Client: The target is a type II toxin-antitoxin system HicB family antitoxin from Micromonosporaceae, possibly one domain of it: MKTYTAKARRSDGWWAISVPEIKGVHSQARRLGQVEAMARDAIALFLDVSPRSFKVQVDPELSEEVVDARLARAELIKAQQRADEATKRALRKLLAANLSVREAADLVGVSPGRVSQLVPSKKTAPSAKAMPKQGSRGKKGSAAATPRQPAGI

The starting nanobody, numbered sequentially along its chain, is: QVQLQESGGGLVQTGGSLRLSCKASGRTSDIYAMAWSRQAPGKQREFVASIQWSRDKTYYSGSVKGRFTVSRDNAKETVYLQMNDLKPEDSAVYYCAAGLNYLAIVFVEDFDYWGRGTQVTVSS

Predicted starting complex, target first:
């Protein structure tokens, strides 16, 4: 099955469409989501073929600002991953040193629920019931516990 | 439908260079963009560089910009990653990827096909 390219360039409020594999095929679309359908119709008409007999690959020209934004968002995801890894390492060390979930959370600056998400709990201790918790009403940690994550990555 | 095979990994000293290759086969006419990512032990896979198939437009992560160059050879259906001034932090399994639409730029989730990877180890 043949694949045609719908090159789309933003011009005067429209997406101007060209098909480099076929001389003389042009179209336009108001919205990017319409580019494939508009190109498909123009190609099928020009070649006198079924619009389902070929594939259309949309290729929009991306501005520097769009690319910069996507790169910056990718860097944000990397930074979040580094923070999560560092947090896990610290929590593992603190819990292995027999600090409570609450103490570890306070020292690292995350919620106790976040500790449970990042470090899976061990099996129930042999022979012992859970130790009584001290009434440890001290200062709360000051860390923000709800980072925003972009969809996808 | 698209198969990717990486090659060219190996052991190199800090400051050295390597050139990775990725051969695409199968329905290569469906490819919009090709990319390189990498994964070090205990870390998540991260974007390195990408190249648009039809526009020859390239993008780089900040950590490799100026040191790495992605390129392609249409006749061989092959994408290359020239890695210069290598650092120990560059040690990872390097994966080649192919994406089928214009969303495939820098996010690893936007790439549909992946190779098996090639190990790059940079010694001190």
């Amino acid at each position: 099955m043949k694949t045609y390219t719908a090159k789309a360039r933003r011009s005067d409020g429209w997406w101007a469409i060209s098909v480099p594999e076929i001389k003389g095929v042009h179209s336009q679309a108001r919205r990017l989501g319409q580019v494939e359908a508009m190109a498909r119709d123009a190609i099928a008409l020009f070649l006198d073929v079924s619009p389902r007999s070929f594939k259309v690959q949309v290729d929009p020209e991306l501005s520097e600002e769009v690319v910069d934004a996507r790169l910056a968002r990718a860097e944000l995801i990397k930074a979040q991953q580094r923070a999560d890894e560092a947090t896990k390492r610290a929590l593992r060390k603190l819990l292995a040193a027999n600090l409570s979930v609450r103490e570890a959370a306070d020292l690292v600056g995350v919620s106790p629920g976040r500790v449970s998400q990042l470090v899976p709990s061990k099996k129930t201790a042999p022979s012992a019931k859970a130790m009584p918790k001290q009434g440890s009403r001290g200062k709360k940690g000051s860390a923000a516990a709800t980072p925003r994550q972009p969809a996808g990555i | 439908q698209v198969q990717l095979q990486e090659s060219g990994g190996g052991l190199v000293q800090t400051g050295g260079s390597l050139r990775l290759s990725c051969k695409a086969s199968g329905r290569t006419s469906d490819i919009y963009a090709m990319a390189w990512s990498r994964q070090a032990p205990g870390k998540q896979r991260e974007f390195v560089a990408s190249i648009q198939w039809s526009r020859d437009k390239t993008y780089y992560s900040g950590s490799v910009k100026g040191r790495f160059t992605v390129s392609r050879d249409n006749a061989k259906e092959t994408v290359y990653l020239q890695m210069n001034d290598l650092k120990p932090e560059d040690s990872a399994v390097y994966y080649c990827a192919a994406g089928l639409n214009y969303l495939a730029i820098v996010f690893v989730e936007d790439f549909d096909y992946w190779g098996r990877g090639t190990q790059v180890t940079v010694s001190s």

Consultant: All structures and changes in binding here are computed, not measured.

Client: The first variant changes the nanobody's Trp53 to Leu, Phe107 to Leu and Asp112 to Asn. What happens?

Consultant: Only Phe107, in CDR3, has steady contacts, lying against the target's Arg70, Arg73, Ala74 and Ile77. Computed binding goes up, and all three changes are kept. The nanobody shifts, with Leu107 resting on Ala74 and the other two still making no lasting contact. A smaller side chain may suit this helix, but no change is isolated.

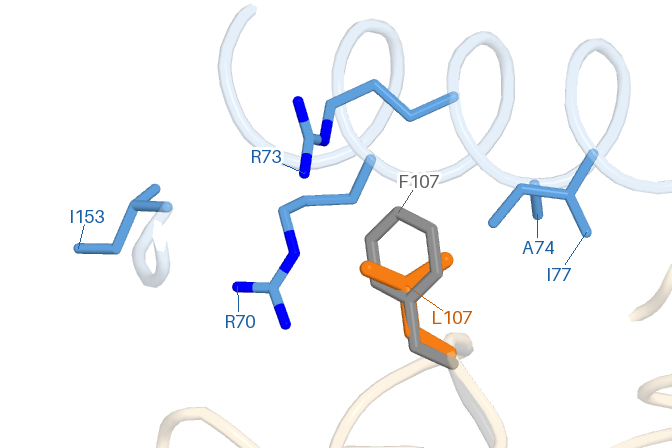
Phe107 to Leu beside the target's Arg70, Arg73, Ala74 and Ile77, with the old side chain gray, the new one orange and target residues blue. In every panel, a dashed line is a polar contact in that particular model; only those that persist from model to model count as bonds in the text.

Client: What about Ser29 to Asn, Tyr32 to Thr and Leu100 to Ile?

Consultant: Tyr32, in CDR1, lies against the target's Gln57 and Asp59 and hydrogen-bonds to Asp59; the other two only graze the target. Computed binding goes down. Thr32 reaches only Gln57, the grazing contacts vanish, and the nanobody's Tyr102 loses some packing. The shorter reach at 32 is a plausible cause.

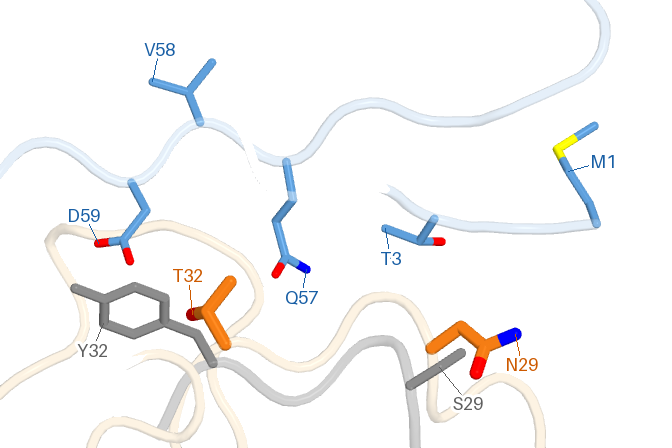
Tyr32 to Thr and Ser29 to Asn near the target's Met1, Thr3, Gln57 and Asp59.

Client: And Gln52 to His, Arg55 to His and Val106 to Trp?

Consultant: In CDR2, Gln52 hydrogen-bonds to the target's Asp59, while Arg55 forms a salt bridge with it and bonds to its backbone. Val106 rests on the target's Arg70 and Leu71. Computed binding falls steeply, leaving no reliable pose. Histidine lacks arginine's reach and dependable charge, though bulky Trp106 could also be responsible.

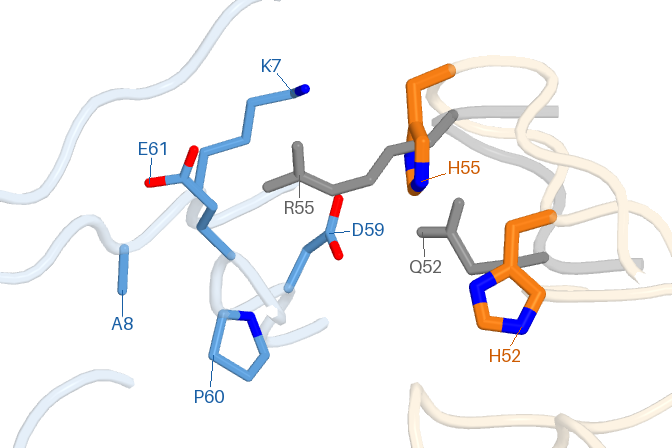
Arg55 to His and Gln52 to His near the target's Lys7, Asp59 and Glu61.

Client: How do Ile31 to Tyr and Leu100 to Ala fare?

Consultant: Both original residues just brush the target's Gln57. Computed binding holds about level, so neither change is kept. Tyr31 makes a backbone hydrogen bond to Gln57 and Ala100 still brushes it. Elsewhere, new backbone bonds may offset the lost salt bridge between the nanobody's Asp110 and the target's Arg70.

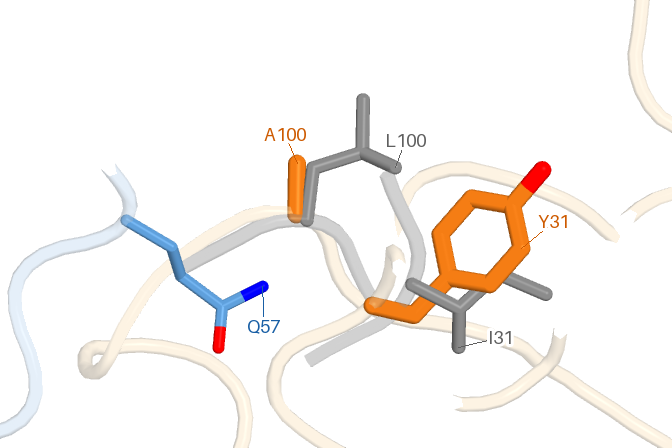
Ile31 to Tyr and Leu100 to Ala around the target's Gln57.

Client: Suppose we change Tyr32 to Asn, Tyr102 to Val and Ile105 to Ala?

Consultant: Tyr32 holds the target's Gln57 and Asp59. In CDR3, Tyr102 covers the target's Leu32, Val58 and Pro60, and Ile105 meets Leu62 and Arg70. Computed binding drops sharply, and the complex cannot be placed with confidence. Shrinking all three probably removes too much buried surface.

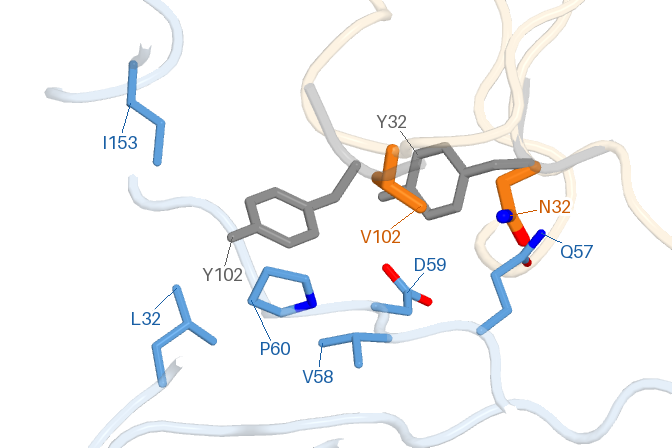
Tyr102 to Val and Tyr32 to Asn, laid onto the earlier design's pose, near the target's Leu32, Val58, Asp59 and Pro60.

Client: What does Ser54 to Asp do alone?

Consultant: Ser54, in CDR2, hydrogen-bonds to the target's Asp59. The change brings a large fall in computed binding, with no trustworthy pose. Replacing a hydroxyl with a negative charge beside Asp59 probably turns attraction into repulsion.

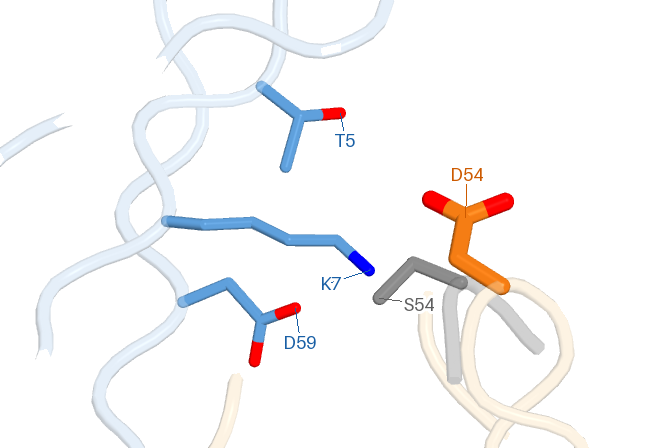
Ser54 to Asp near the target's Thr5, Lys7 and Asp59.

Client: What about Tyr32 to Thr with Arg55 to Lys?

Consultant: Both original side chains bond to the target's Asp59, and Arg55 also lies along Lys7 and Glu61. Computed binding goes far down, and no dependable pose emerges. Lysine keeps the charge but lacks arginine's flat, branched hydrogen-bonding tip, so the pair may loosen the hold on Asp59 from both loops.

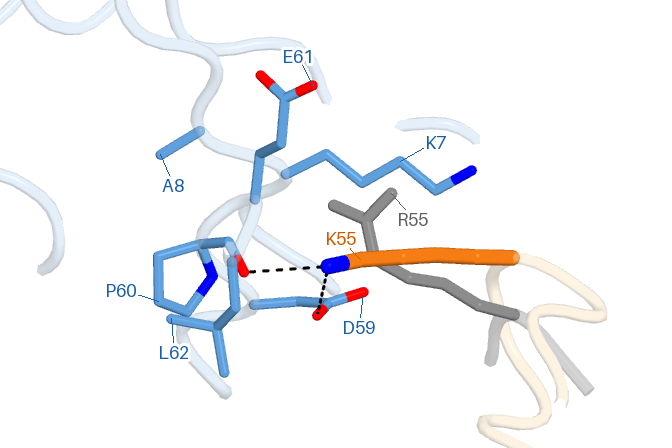
Arg55 to Lys near the target's Lys7, Asp59 and Glu61.

Client: And Gln52 to Glu with Leu107 to Phe?

Consultant: Gln52 bonds to the target's Asp59, and Leu107 sits on Ala74. Computed binding plunges, leaving the arrangement uncertain. The starting design accommodates Phe107, so I suspect the acid beside Asp59, although it is not tested alone.

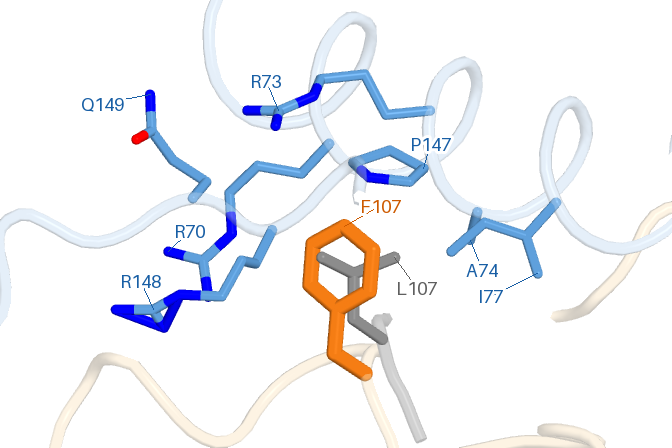
Leu107 to Phe beside the target's Arg70, Arg73, Ala74 and Ile77.

Client: How about Ser54 to Leu?

Consultant: The serine's partner is the target's Asp59. Computed binding goes down. Leu54 leans on Gln57 instead, and neighboring Arg55 loses its bond to the Asp59 backbone and its contact with Glu61. Taken with the aspartate result, this suggests that position 54 suits a small, neutral hydrogen-bond donor.

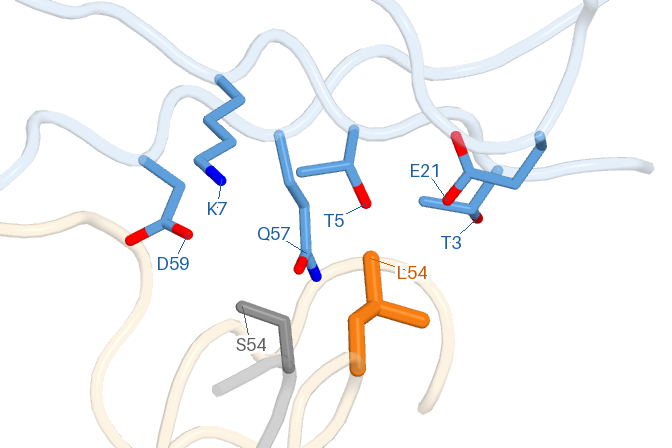
Ser54 to Leu near the target's Lys7, Gln57 and Asp59.

Client: And Ile105 to Leu?

Consultant: Ile105 nestles against the target's Leu62 and Arg70. Computed binding rises, making this the best design so far. Leu105 touches the same residues, so the contacts do not explain the gain; branching farther from the backbone may simply fit better.

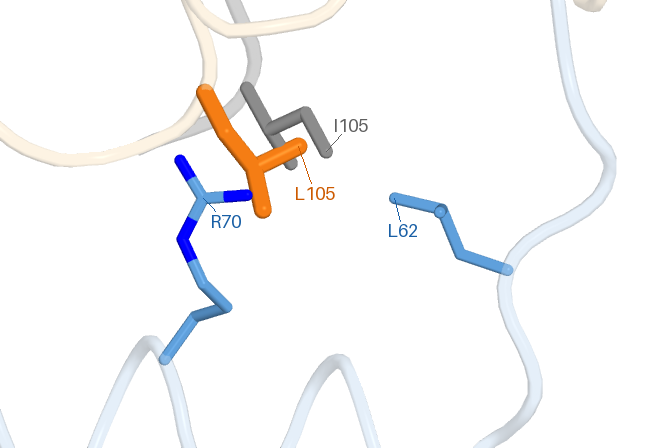
Ile105 to Leu beside the target's Leu62 and Arg70.

Client: What comes of Ser29 to Ile and Asp30 to Leu?

Consultant: In CDR1, Ser29 skims the target's Met1 and Thr3, while Asp30 forms a salt bridge with Lys55 and a backbone bond to Gln57. Computed binding declines. Both new residues make only glancing contact, and the nanobody's Gln52 lets go of Asp59. Losing the charge pair probably contributes.

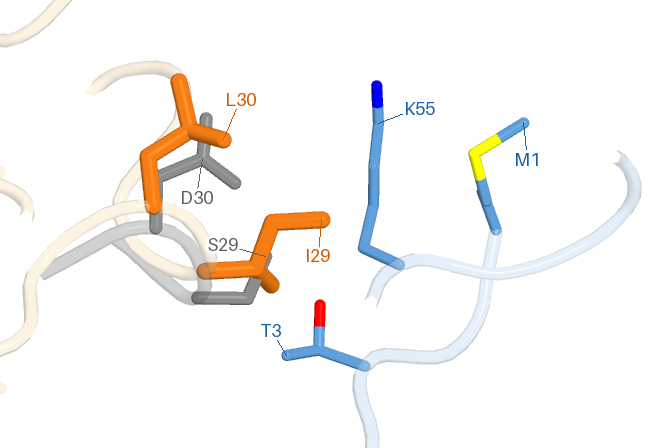
Asp30 to Leu and Ser29 to Ile near the target's Met1, Thr3 and Lys55.

Client: What about Leu105 to Phe and Asp110 to Glu?

Consultant: Leu105 contacts the target's Leu62 and Arg70, and Asp110, also in CDR3, pairs with Arg70's charge. Computed binding goes up, and both changes carry forward. In a shifted pose, Phe105 also reaches Leu71 and Glu110 keeps the salt bridge. The nanobody's Tyr59 gains Leu71 as Val106 leaves it, and its Ser61 bonds to Lys78 as Glu46 loses that partner. The ring may fill the nonpolar patch better, but the credit cannot be divided.

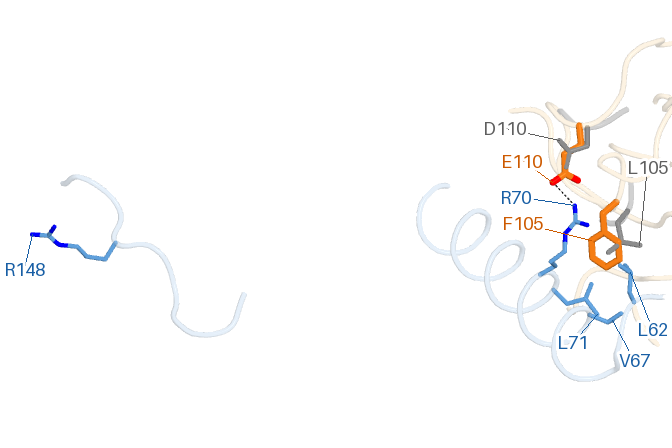
Leu105 to Phe and Asp110 to Glu near the target's Leu62, Val67, Arg70 and Leu71.

Client: And Asp30 to Val with Arg55 to Thr?

Consultant: These residues form salt bridges with the target's Lys55 and Asp59, respectively. Computed binding suffers a large drop. Val30 keeps the backbone bond to Gln57, but Thr55 hardly reaches Asp59. Removing both charge pairs is the likely reason.

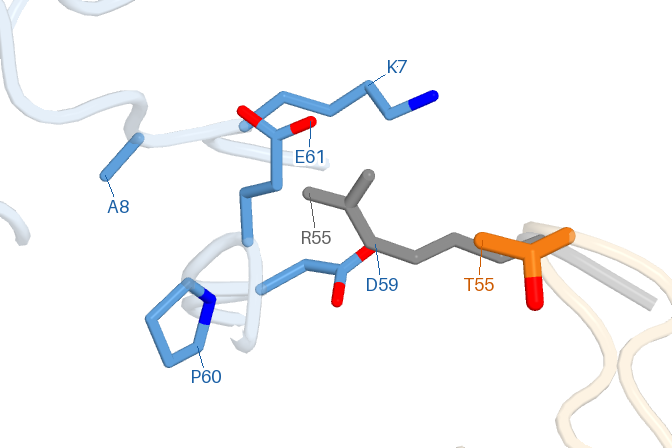
Arg55 to Thr near the target's Lys7, Asp59 and Glu61.

Client: What does Tyr32 to Thr do by itself?

Consultant: The tyrosine still spans the target's Gln57 and Asp59, bonding to the latter. Against the best design so far, computed binding falls heavily. Thr32 retains only Gln57, and the nanobody's Gln52 also loses Asp59. This isolates position 32, where the ring apparently supplies both packing and the reach to bond with Asp59.

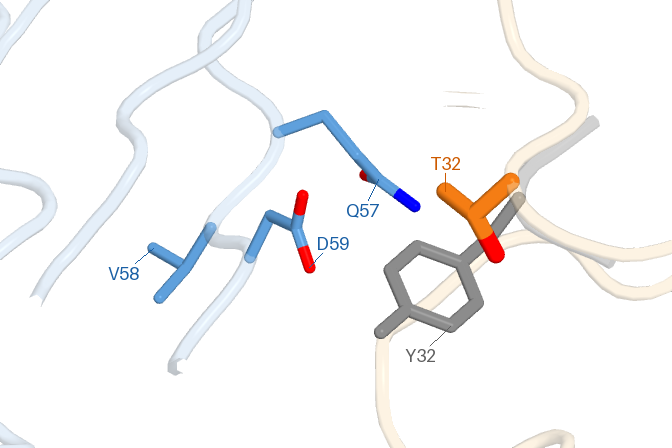
Tyr32 to Thr beside the target's Gln57, Val58 and Asp59.

Client: And Leu107 to Tyr?

Consultant: Leu107 now rests on the target's Ala74 and Ile77. Computed binding goes down. Tyr107 adds contact with Arg73, but the pose shifts, breaking the bonds from the nanobody's Asp30 to Gln57 and Gln52 to Asp59. Extra bulk on the helix may pull the other loops out of place.

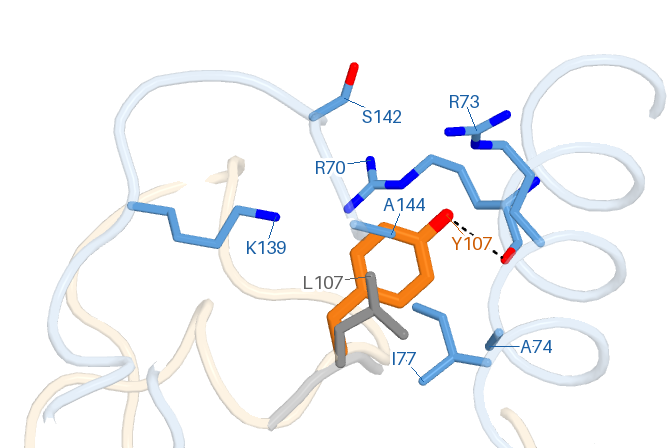
Leu107 to Tyr, with the old binder laid onto the new pose, near the target's Arg73, Ala74 and Ile77.

Client: How does Ser29 to Thr fare?

Consultant: Ser29 lightly touches the target's Met1, Thr3 and Gln57. Computed binding is essentially unchanged, and serine stays. Thr29 still skims Thr3 and Gln57, so an extra methyl at this edge seems to matter little.

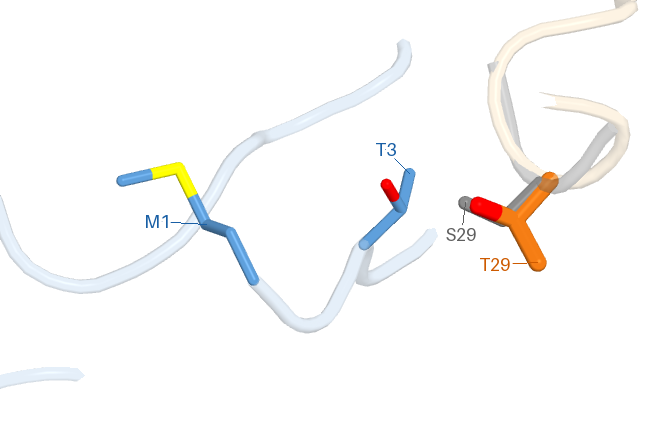
Ser29 to Thr near the target's Met1 and Thr3.

Client: What about Ser54 to Ala, Phe105 to Pro and Glu110 to Asp?

Consultant: Ser54 bonds to the target's Asp59, Phe105 covers Leu62, Arg70 and Leu71, and Glu110 pairs with Arg70. Computed binding collapses, and no convincing pose remains. Asp110 makes that salt bridge in earlier designs, so likelier causes are the missing hydroxyl, the missing aromatic ring or proline's constraint on CDR3.

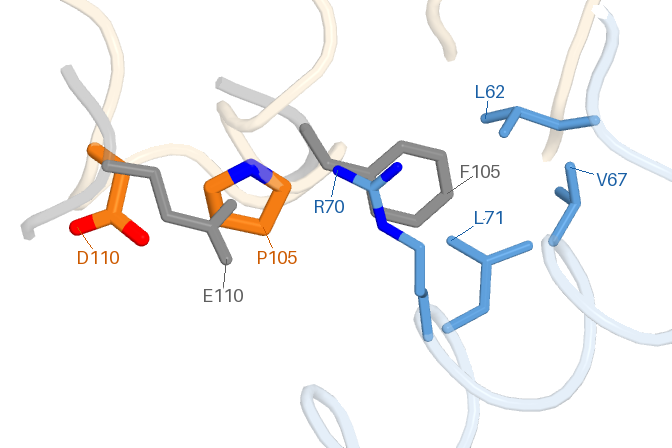
Phe105 to Pro and Glu110 to Asp near the target's Leu62, Arg70 and Leu71.

Client: And Arg55 to Lys with Leu103 to Trp?

Consultant: Arg55 holds the side chain and backbone of the target's Asp59, and Leu103 bonds through its own backbone to Arg70. Computed binding decreases. Trp103 keeps its bond, and Lys55 keeps the salt bridge but bonds to Pro60's backbone instead. The pose shifts, and the nanobody's Asp30, Gln44 and Gln52 lose hydrogen bonds. Charge alone may not replace arginine, though tryptophan could share the blame.

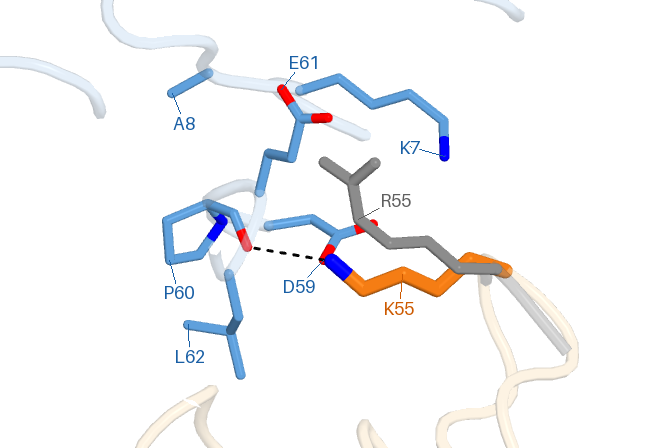
Arg55 to Lys near the target's Lys7, Asp59, Pro60 and Glu61.

Client: Which design comes out best overall?

Consultant: The one with Trp53 to Leu, Ile105 to Phe, Phe107 to Leu, Asp110 to Glu and Asp112 to Asn. Its computed binding is far above the start's, with a confidently predicted interface. Its sequence is: QVQLQESGGGLVQTGGSLRLSCKASGRTSDIYAMAWSRQAPGKQREFVASIQLSRDKTYYSGSVKGRFTVSRDNAKETVYLQMNDLKPEDSAVYYCAAGLNYLAFVLVEEFNYWGRGTQVTVSS

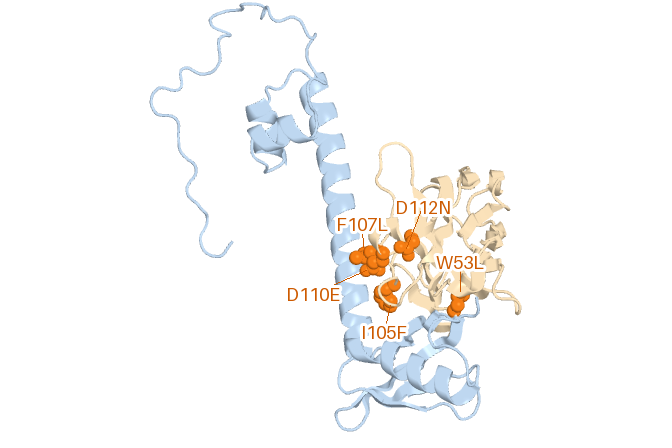
The whole final complex, with the target pale blue, the binder pale orange and side chains that differ from the start as orange spheres.

Client: So what does this target want from a binder?

Consultant: The predictions favor surrounding the target's Asp59 with hydrogen-bond donors: the nanobody's Tyr32, Gln52, Ser54 and positively charged Arg55. Acids at binder positions 30 and 110 meet the target's Lys55 and Arg70.

They also favor aromatic cover, with Tyr102 on the target's Leu32, Val58 and Pro60, and Phe105 on Leu62, Arg70 and Leu71. Against the target's Ala74 and Ile77, leucine at 107 does better than tyrosine. The nanobody's framework adds polar contacts farther along that helix, including Lys78 and Gln81, though no variant changes those framework residues.

The predictions argue against placing acids beside Asp59, shortening Tyr32 or giving up the salt bridges. Extra contact at one position seems to help only if the network around Asp59 survives.